The target was a plasmid protein from Enterobacterales.

Target sequence: MKKVENSLLIMVAILILSGCKEEVKSYAWYSEHQEETYQTYKKCKEKGEGGNNCNNAYRAAVNFSNELLYPKEVSDKFTALLK

Starting antibody Fv, with heavy (H:) and light (L:) chains each numbered sequentially and target residues left unprefixed: VH: QVQLQQSDAELVKPGASVKISCKASGYTFTYFLMHWAKQKPEQGLEWIGYISPHSGSTKYNEKFKGKATLTADKSSSTAYMQLNSLTSEDSAVYFCKRSDLPHWGQGTTLTVSS VL: DIQMTQSPASLSVSVGETVTITCRASENINDNLAWYQQKQGKSPQLLVYAADNLADGVPSRFSGSGSGTQYSLKINSLQSEDFGSYYCQHYYVFPLTFGGGTRLEIK

Folding the sequences together gives this model.
């Protein structure tokens, strides 16, 4: 009940933590939630993550960087994020 | 549930001014530009200009400089377009639209008649 | 100013047919092109953005294509609810401009 039990508890804790699922949000959802888009894509970029959630956040971030579509403080913020 | 609710149809005399409102709901008003467009019967759409509700900054199609004045009130989430020195050429349906493309107001019909 | 030349101006077709509407920009607009559908007495509704991305809730029988100065909207297997007017719009530089429109009528 010593090292093996502690290692098993650590492995189970790691599996439980890694088992937490993040809800996938649509591109349309991210288009209505600028701060969440910013934070989600920033995390995706930092960790090198892909997948539908990160791709949807990326597409929205690219759209938000368009100064023809958004106020300058929005487009500048996302242009900097995308660099 | 994004909604742009425009003010009612207007019947006005030549030379007058009119102010059309566009009340936004279901989103953060300052996160988008508000555009305005003109559509005459049996004709295409013309872009008038935009306003940033955040900064008050505007840009106008050169055709509408001096004709249209765009303002916004952050506290009421309402954009306004004033049209001055009205003539029969100003009779049209006017739309507000959120800058990101999918969201349009229902349109406000302006009739300029003597 | 960038001019958007849309063709045809009108089209008379039957339910079930496939139609293609074209939009030509006078300069490269780098895929910054939207397509709208407008029913009589209603506001325009977005169909396609960025040349080939379908807007949420738009049936898959609609598709956009093209690049540079040449863009198309295709409607496969036309349905009765697809009749109305169609407009392209560029959003590459100011002023924003629209195509002249295409009236799609039932034969």
């Amino acid at each position: 009940m010593k090292k093996v039990e502690n290692s098993l508890l650590i492995m189970v804790a790691i599996l439980i933590l890694s088992g937490c699922k993040e809800e996938v949000k649509s591109y349309a959802w991210y288009s209505e939630h600028q701060e969440e888009t910013y934070q989600t894509y920033k995390k995706c970029k930092e960790k090198g993550e892909g997948g539908n959630n990160c791709n949807n956040a990326y597409r929205a971030a690219v759209n938000f960087s368009n100064e023809l579509l958004y106020p300058k403080e929005v487009s500048d913020k996302f242009t900097a994020l995308l660099k | 549930q994004v909604q742009l609710q425009q003010s009612d149809a207007e019947l006005v005399k030549p030379g007058a001014s009119v102010k059309i409102s566009c009340k936004a709901s279901g989103y953060t008003f300052t996160y988008f530009l508000m555009h305005w467009a003109k559509q005459k019967p049996e004709q295409g759409l013309e872009w008038i200009g935009y306003i940033s509700p955040h900064s008050g900054s505007t840009k106008y199609n050169e055709k509408f400089k001096g004709k249209a004045t765009l303002t916004a009130d952050k506290s009421s989430s309402t954009a306004y377009m004033q049209l001055n020195s009205l003539t029969s050429e100003d009779s049209a349906v006017y739309f507000c639209k959120r800058s990101d493309l999918p969201h349009w107001g229902q349109g406000t019909t302006l009739t300029v008649s003597s | 100013d960038i001019q958007m030349t849309q063709s045809p101006a009108s089209l008379s077709v039957s339910v079930g047919e496939t139609v293609t509407i074209t939009c030509r920009a006078s300069e490269n607009i780098n895929d910054n092109l939207a397509w709208y559908q407008q029913k009589q007495g209603k506001s325009p509704q977005l169909l396609v953005y960025a040349a080939d991305n379908l807007a949420d809730g738009v049936p898959s029988r609609f598709s956009g294509s093209g690049s540079g100065t040449q863009y198309s909207l295709k409607i496969n297997s036309l349905q009765s609810e697809d009749f109305g007017s169609y407009y392209c719009q560029h959003y590459y530089v100011f002023p924003l401009t629209f195509g002249g429109g295409t009236r799609l009528e039932i034969k």

All structures were computer models, and every effect on binding was predicted from them rather than measured.

Step 1 combined H:Y27N, H:S99N, H:H103Y and L:Y49F. H:Y27 and H:H103 had grazed E32, H:S99 had hydrogen-bonded to the L69 backbone, and framework residue L:Y49 had lain against Y27 and hydrogen-bonded to R59. What the substitutions did, basically, was reduce predicted binding. The variant could not be placed reliably, which left the cause unclear.

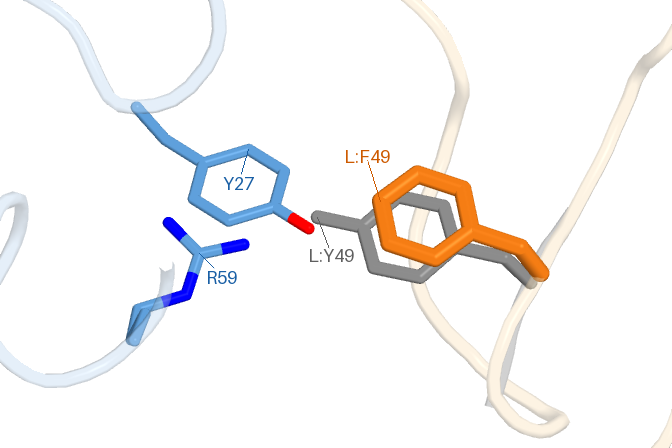
L:Y49F near Y27 and R59, overlaid on the earlier pose, with the old side chain gray, the new one orange and target residues blue. Only one of the repeated predictions is pictured each time, with dashes for its possible hydrogen bonds; the text counts only contacts that most of the models share.

Step 2 made H:Y31N and H:F32Y in CDR-H1. H:Y31 had touched Q34 and hydrogen-bonded to it through the backbone, while H:F32 had rested on Y70. For this binder, the pair was roughly neutral for predicted binding, and the starting design stayed the running best. H:N31 added a hydrogen bond to Q34, H:Y32 added one to the S31 backbone, and H:L33 reached L69. The new bonds may only have repaid the cost of taking polar groups out of water.

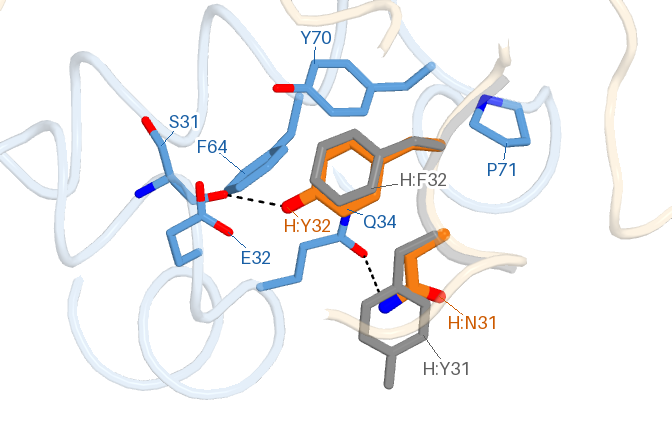
H:F32Y and H:Y31N with S31, Q34 and Y70.

Step 3 paired H:S99F with L:D56S. H:S99 in CDR-H3 had bonded to the L69 backbone, and L:D56 in CDR-L2 had touched A28. In summary, predicted binding went down. No dependable pose emerged. Phenylalanine lacks serine's hydroxyl and needs far more room, a plausible cause that could not be separated from L:D56S.

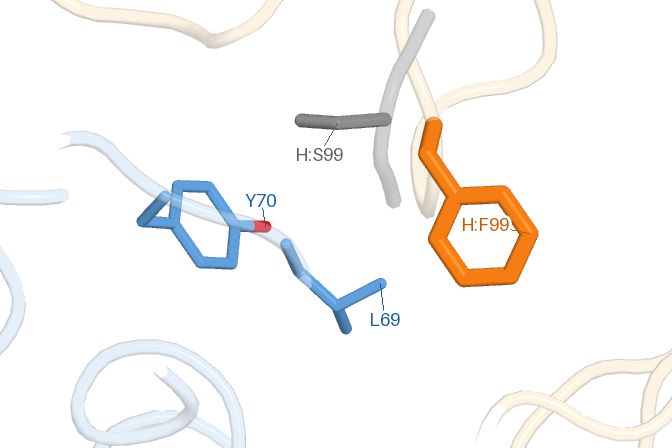
H:S99F beside L69 and Y70.

Step 4 introduced H:F32Y, H:L33F and L:Y92L. H:F32 had contacted Y70, H:L33 had contacted Y70 and P71, and L:Y92 in CDR-L3 had brushed L68. Predicted binding afterward was stronger, and this became the running best. H:F33 spread across L68, L69, Y70 and P71, H:Y32 bonded to the S31 backbone, and L:L92 stayed peripheral. H:Y31 gained V74 but lost its backbone bond to Q34, and H:L101 left L69. Fuller coverage of the hydrophobic target loop by the new ring was a likely contributor.

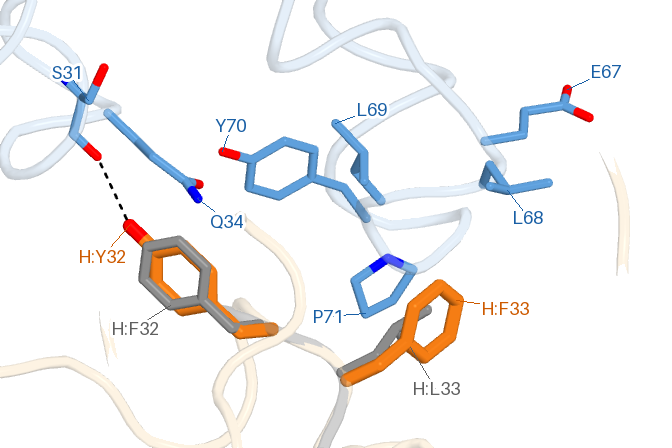
H:L33F and H:F32Y with S31 and the L68–P71 loop.

Step 5 tried H:T28N, H:Y31D, H:Y32F and H:F33I. H:T28 had had no steady partner, H:Y31 had touched Q34 and V74, H:Y32 had engaged S31 and Y70, and H:F33 had covered the loop. The binder bearing them was predicted to underperform the running best by a wide margin. Its placement was uncertain. Trading a broad ring for branched isoleucine and removing the H:Y32 hydroxyl may both have hurt.

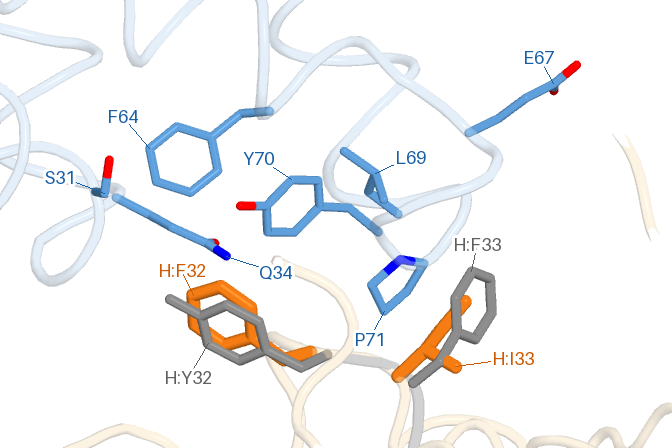
H:F33I and H:Y32F near S31, L69, Y70 and P71.

Step 6 made the reversions H:Y32F and H:F33L, at the residues holding the S31 backbone and the L68–P71 loop. What they did was sharply reduce predicted binding, and no reliable pose was found. Only L:Y92L remained from step 4, so that gain apparently depended on one or both heavy-chain substitutions.

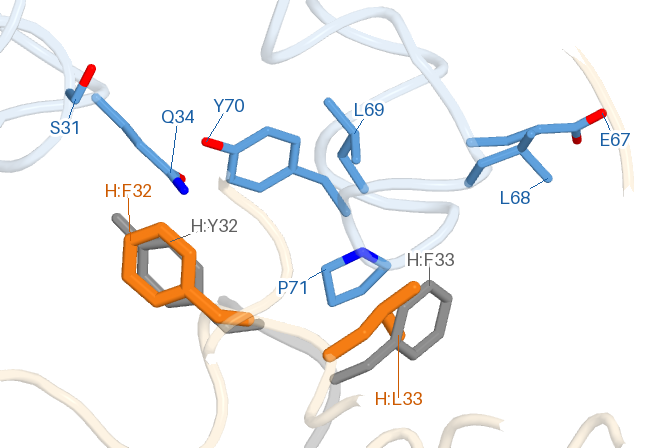
H:F33L and H:Y32F with S31 and L68–P71.

Step 7 combined H:R98Y and L:N53F. H:R98 in CDR-H3 had formed a salt bridge with E32, while L:N53 in CDR-L2 had only skimmed R59. For this binder, the pair greatly hindered predicted binding. The model gave no trustworthy pose. Neutral tyrosine cannot replace arginine's charge against glutamate, which made the salt bridge the likelier loss.

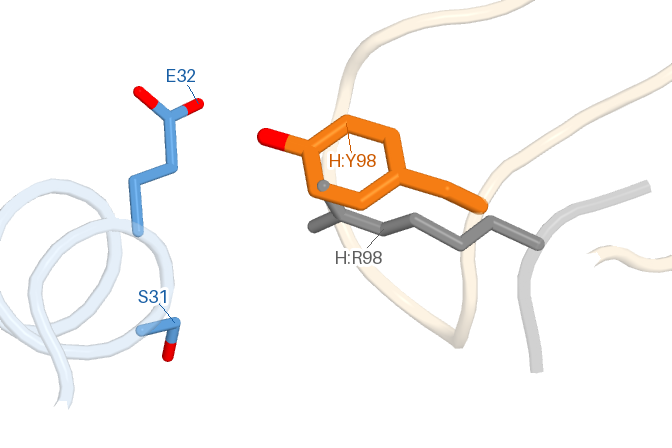
H:R98Y near S31 and E32.

Step 8 paired H:Y32L with L:D56T. H:Y32 had bonded to S31 and leaned on Y70, and L:D56 had touched A28. In summary, predicted binding fell steeply. The pose was again unresolved. Leucine offers neither a ring nor a hydroxyl, which may explain the drop, although L:D56T could have shared the blame.

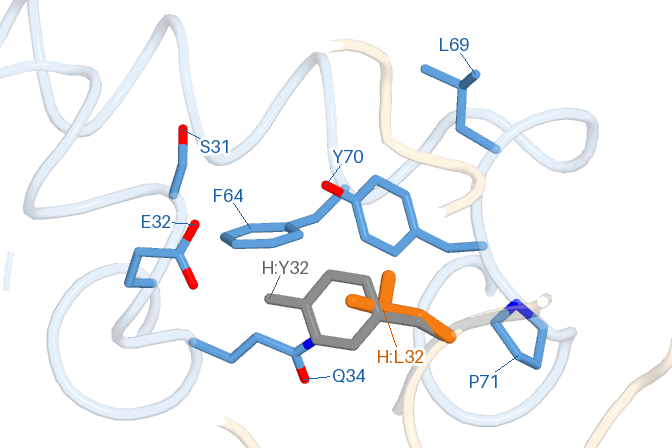
H:Y32L with S31, Q34 and Y70.

Step 9 made H:Y31N and H:H54S. H:Y31 had lain against Q34 and V74, and H:H54 in CDR-H2 had hydrogen-bonded to E73. Predicted binding afterward was stronger, giving a new running best. H:N31 kept both neighbors and added a hydrogen bond to Q34, while H:S54 preserved the E73 bond. Compact polar side chains seemed to suit these helical sites, though H:Y31N had brought no clear gain in the step 2 combination.

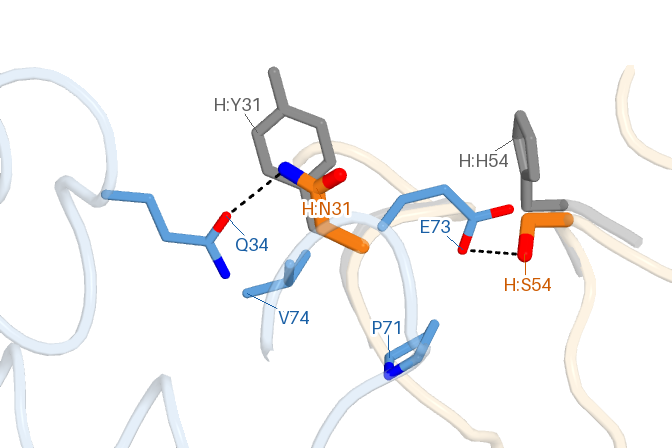
H:Y31N and H:H54S with Q34, E73 and V74.

Step 10 introduced H:D100P, H:L101Y and H:P102R in CDR-H3, along with L:Y49F. H:D100 had touched Y70 while sitting near the like-charged E32, and H:L101 and H:P102 had lacked steady contacts. L:Y49 had engaged Y27 and R59. The binder bearing them was predicted to outperform the running best and replaced it.

H:P100 nestled against L69 and Y70, H:Y101 hydrogen-bonded to N63, and H:R102 met E32. L:F49 gave up the R59 bond but covered Y27, A28 and S31. Nearby, H:Y32 shifted from S31 to Q34, H:N31 gained a backbone bond to Q34, and L:N53 reached Y27. Swapping negative for positive charge near E32 probably helped, as may the added contacts, but no substitution was isolated.

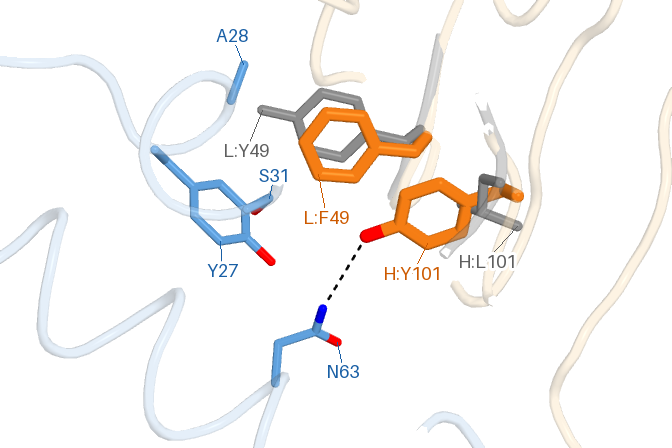
L:Y49F and H:L101Y with Y27, A28, S31 and N63, the old binder overlaid on the new pose.

Step 11 tried H:Y32Q, H:R102M, L:F49T and L:Y91H. H:Y32 had engaged Q34 and Y70, H:R102 had touched E32, L:F49 had covered Y27, A28 and S31, and L:Y91 in CDR-L3 had rested on L69. What this set did was cut predicted binding severely. H:Q32 and L:H91 made only glancing contacts, and L:T49 lost S31, though L:A50 picked up Y27. H:M102 still touched E32, but without a charge. Thinner aromatic packing and poorer charge pairing were the likely costs.

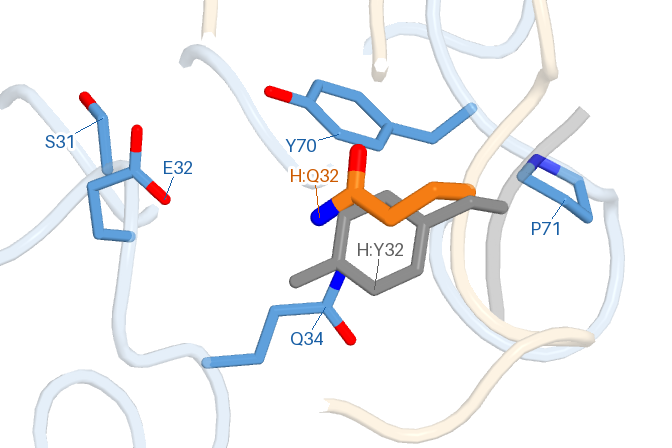
H:Y32Q near Q34, Y70 and P71.

Step 12 paired H:S99T with L:L54F. H:S99 had bonded to the L69 backbone, and L:L54 in CDR-L2 had grazed A28. For this binder, the pair was about neutral for predicted binding, and the running best stood. H:T99 kept the bond and added contact with Y70, while L:F54 remained marginal. Threonine was probably tolerated because it is small and retains a hydroxyl.

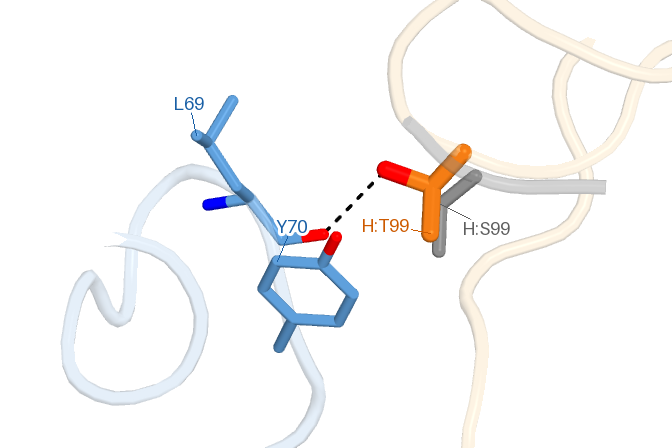
H:S99T beside L69 and Y70.

Step 13 made the reversions H:N31Y and L:F49Y. H:N31 had hydrogen-bonded to Q34 through both backbone and side chain and touched V74, while L:F49 had covered Y27, A28 and S31. In summary, predicted binding dropped far. H:Y31 lost the side-chain bond, L:Y49 kept only Y27, and H:R102 parted from E32. With the remodeled CDR-H3, one or both tyrosines apparently fitted poorly.

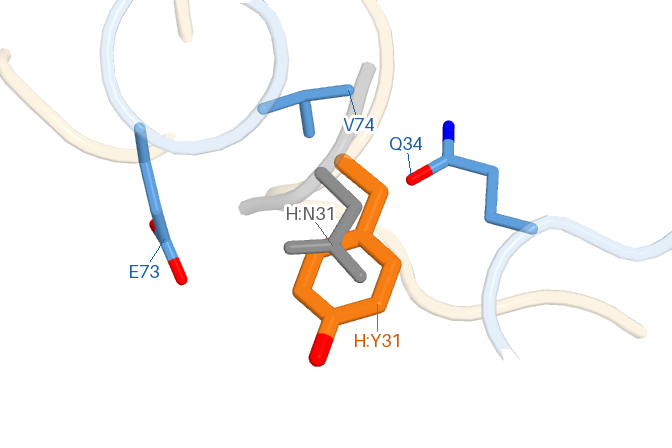
H:N31Y with Q34, E73 and V74.

Step 14 combined H:N31V, H:F33I, L:F49Y and L:L92D. H:N31 had engaged Q34 and V74, H:F33 had spanned L69 to P71, L:F49 had lain along the Y27 helix, and L:L92 had brushed L68. Predicted binding afterward was much weaker, with no settled pose. Valine's inability to form a side-chain hydrogen bond, the missing H:F33 ring and a new charge near L68 were all possible causes.

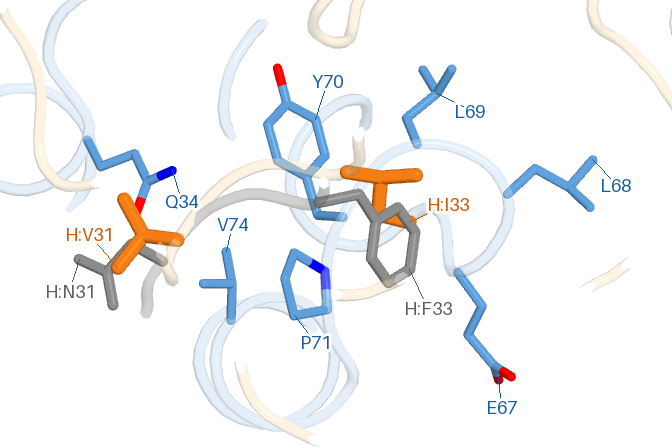
H:F33I and H:N31V with Q34, L68–P71 and V74.

Step 15 made H:S99Y and H:H103M. H:S99 had hydrogen-bonded to the L69 backbone, and H:H103 to E32. The binder bearing them was predicted to underperform the running best badly. H:Y99 touched Y70 and H:M103 touched E32, but both bonds vanished, and H:P100 lost Y70. Bulk at H:99 probably crowded the loop, and methionine was a poor partner for a carboxylate.

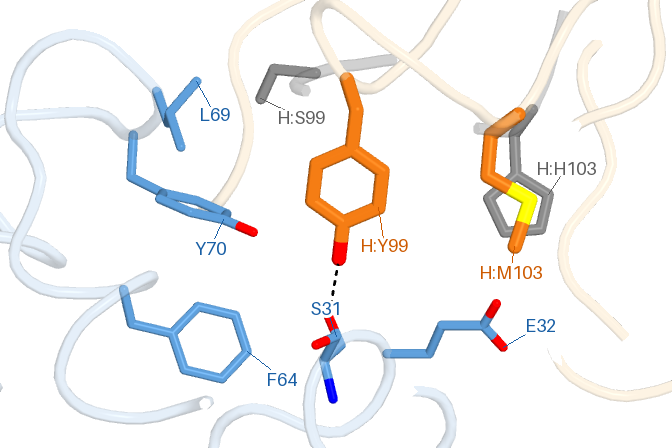
H:S99Y and H:H103M with E32, L69 and Y70.

The best design overall came from step 10 and carried the substitutions of steps 4, 9 and 10. It had a confidently modeled interface and was predicted to bind far better than the start.

Its sequence: VH: QVQLQQSDAELVKPGASVKISCKASGYTFTNYFMHWAKQKPEQGLEWIGYISPSSGSTKYNEKFKGKATLTADKSSSTAYMQLNSLTSEDSAVYFCKRSPYRHWGQGTTLTVSS VL: DIQMTQSPASLSVSVGETVTITCRASENINDNLAWYQQKQGKSPQLLVFAADNLADGVPSRFSGSGSGTQYSLKINSLQSEDFGSYYCQHYLVFPLTFGGGTRLEIK

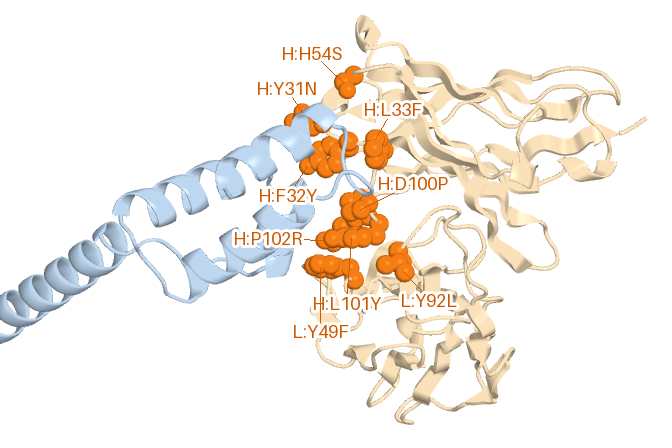
The final complex, with the target pale blue, the binder pale orange and side chains that differ from the start as orange spheres.

Taken together, and with substitutions always tested in groups, the predictions favored aromatic and nonpolar cover for the L68–P71 loop, from H:Y32, H:F33, H:P100, L:Y91 and L:F94. They favored a small hydroxyl residue, serine or threonine, at H:99 for the L69 backbone. E32 was best served by positive charge and hydrogen bonding from H:R98, H:R102 and H:H103. Polar partners suited Q34 (H:N31 and H:Y32), E73 (H:S54) and N63 (H:Y101), while L:F49 suited the Y27, A28 and S31 patch once CDR-H3 had changed. The predictions argued against bulk at H:99, aliphatic replacements for the rings at H:32 and H:33, and removing positive charge or keeping an acidic residue near E32.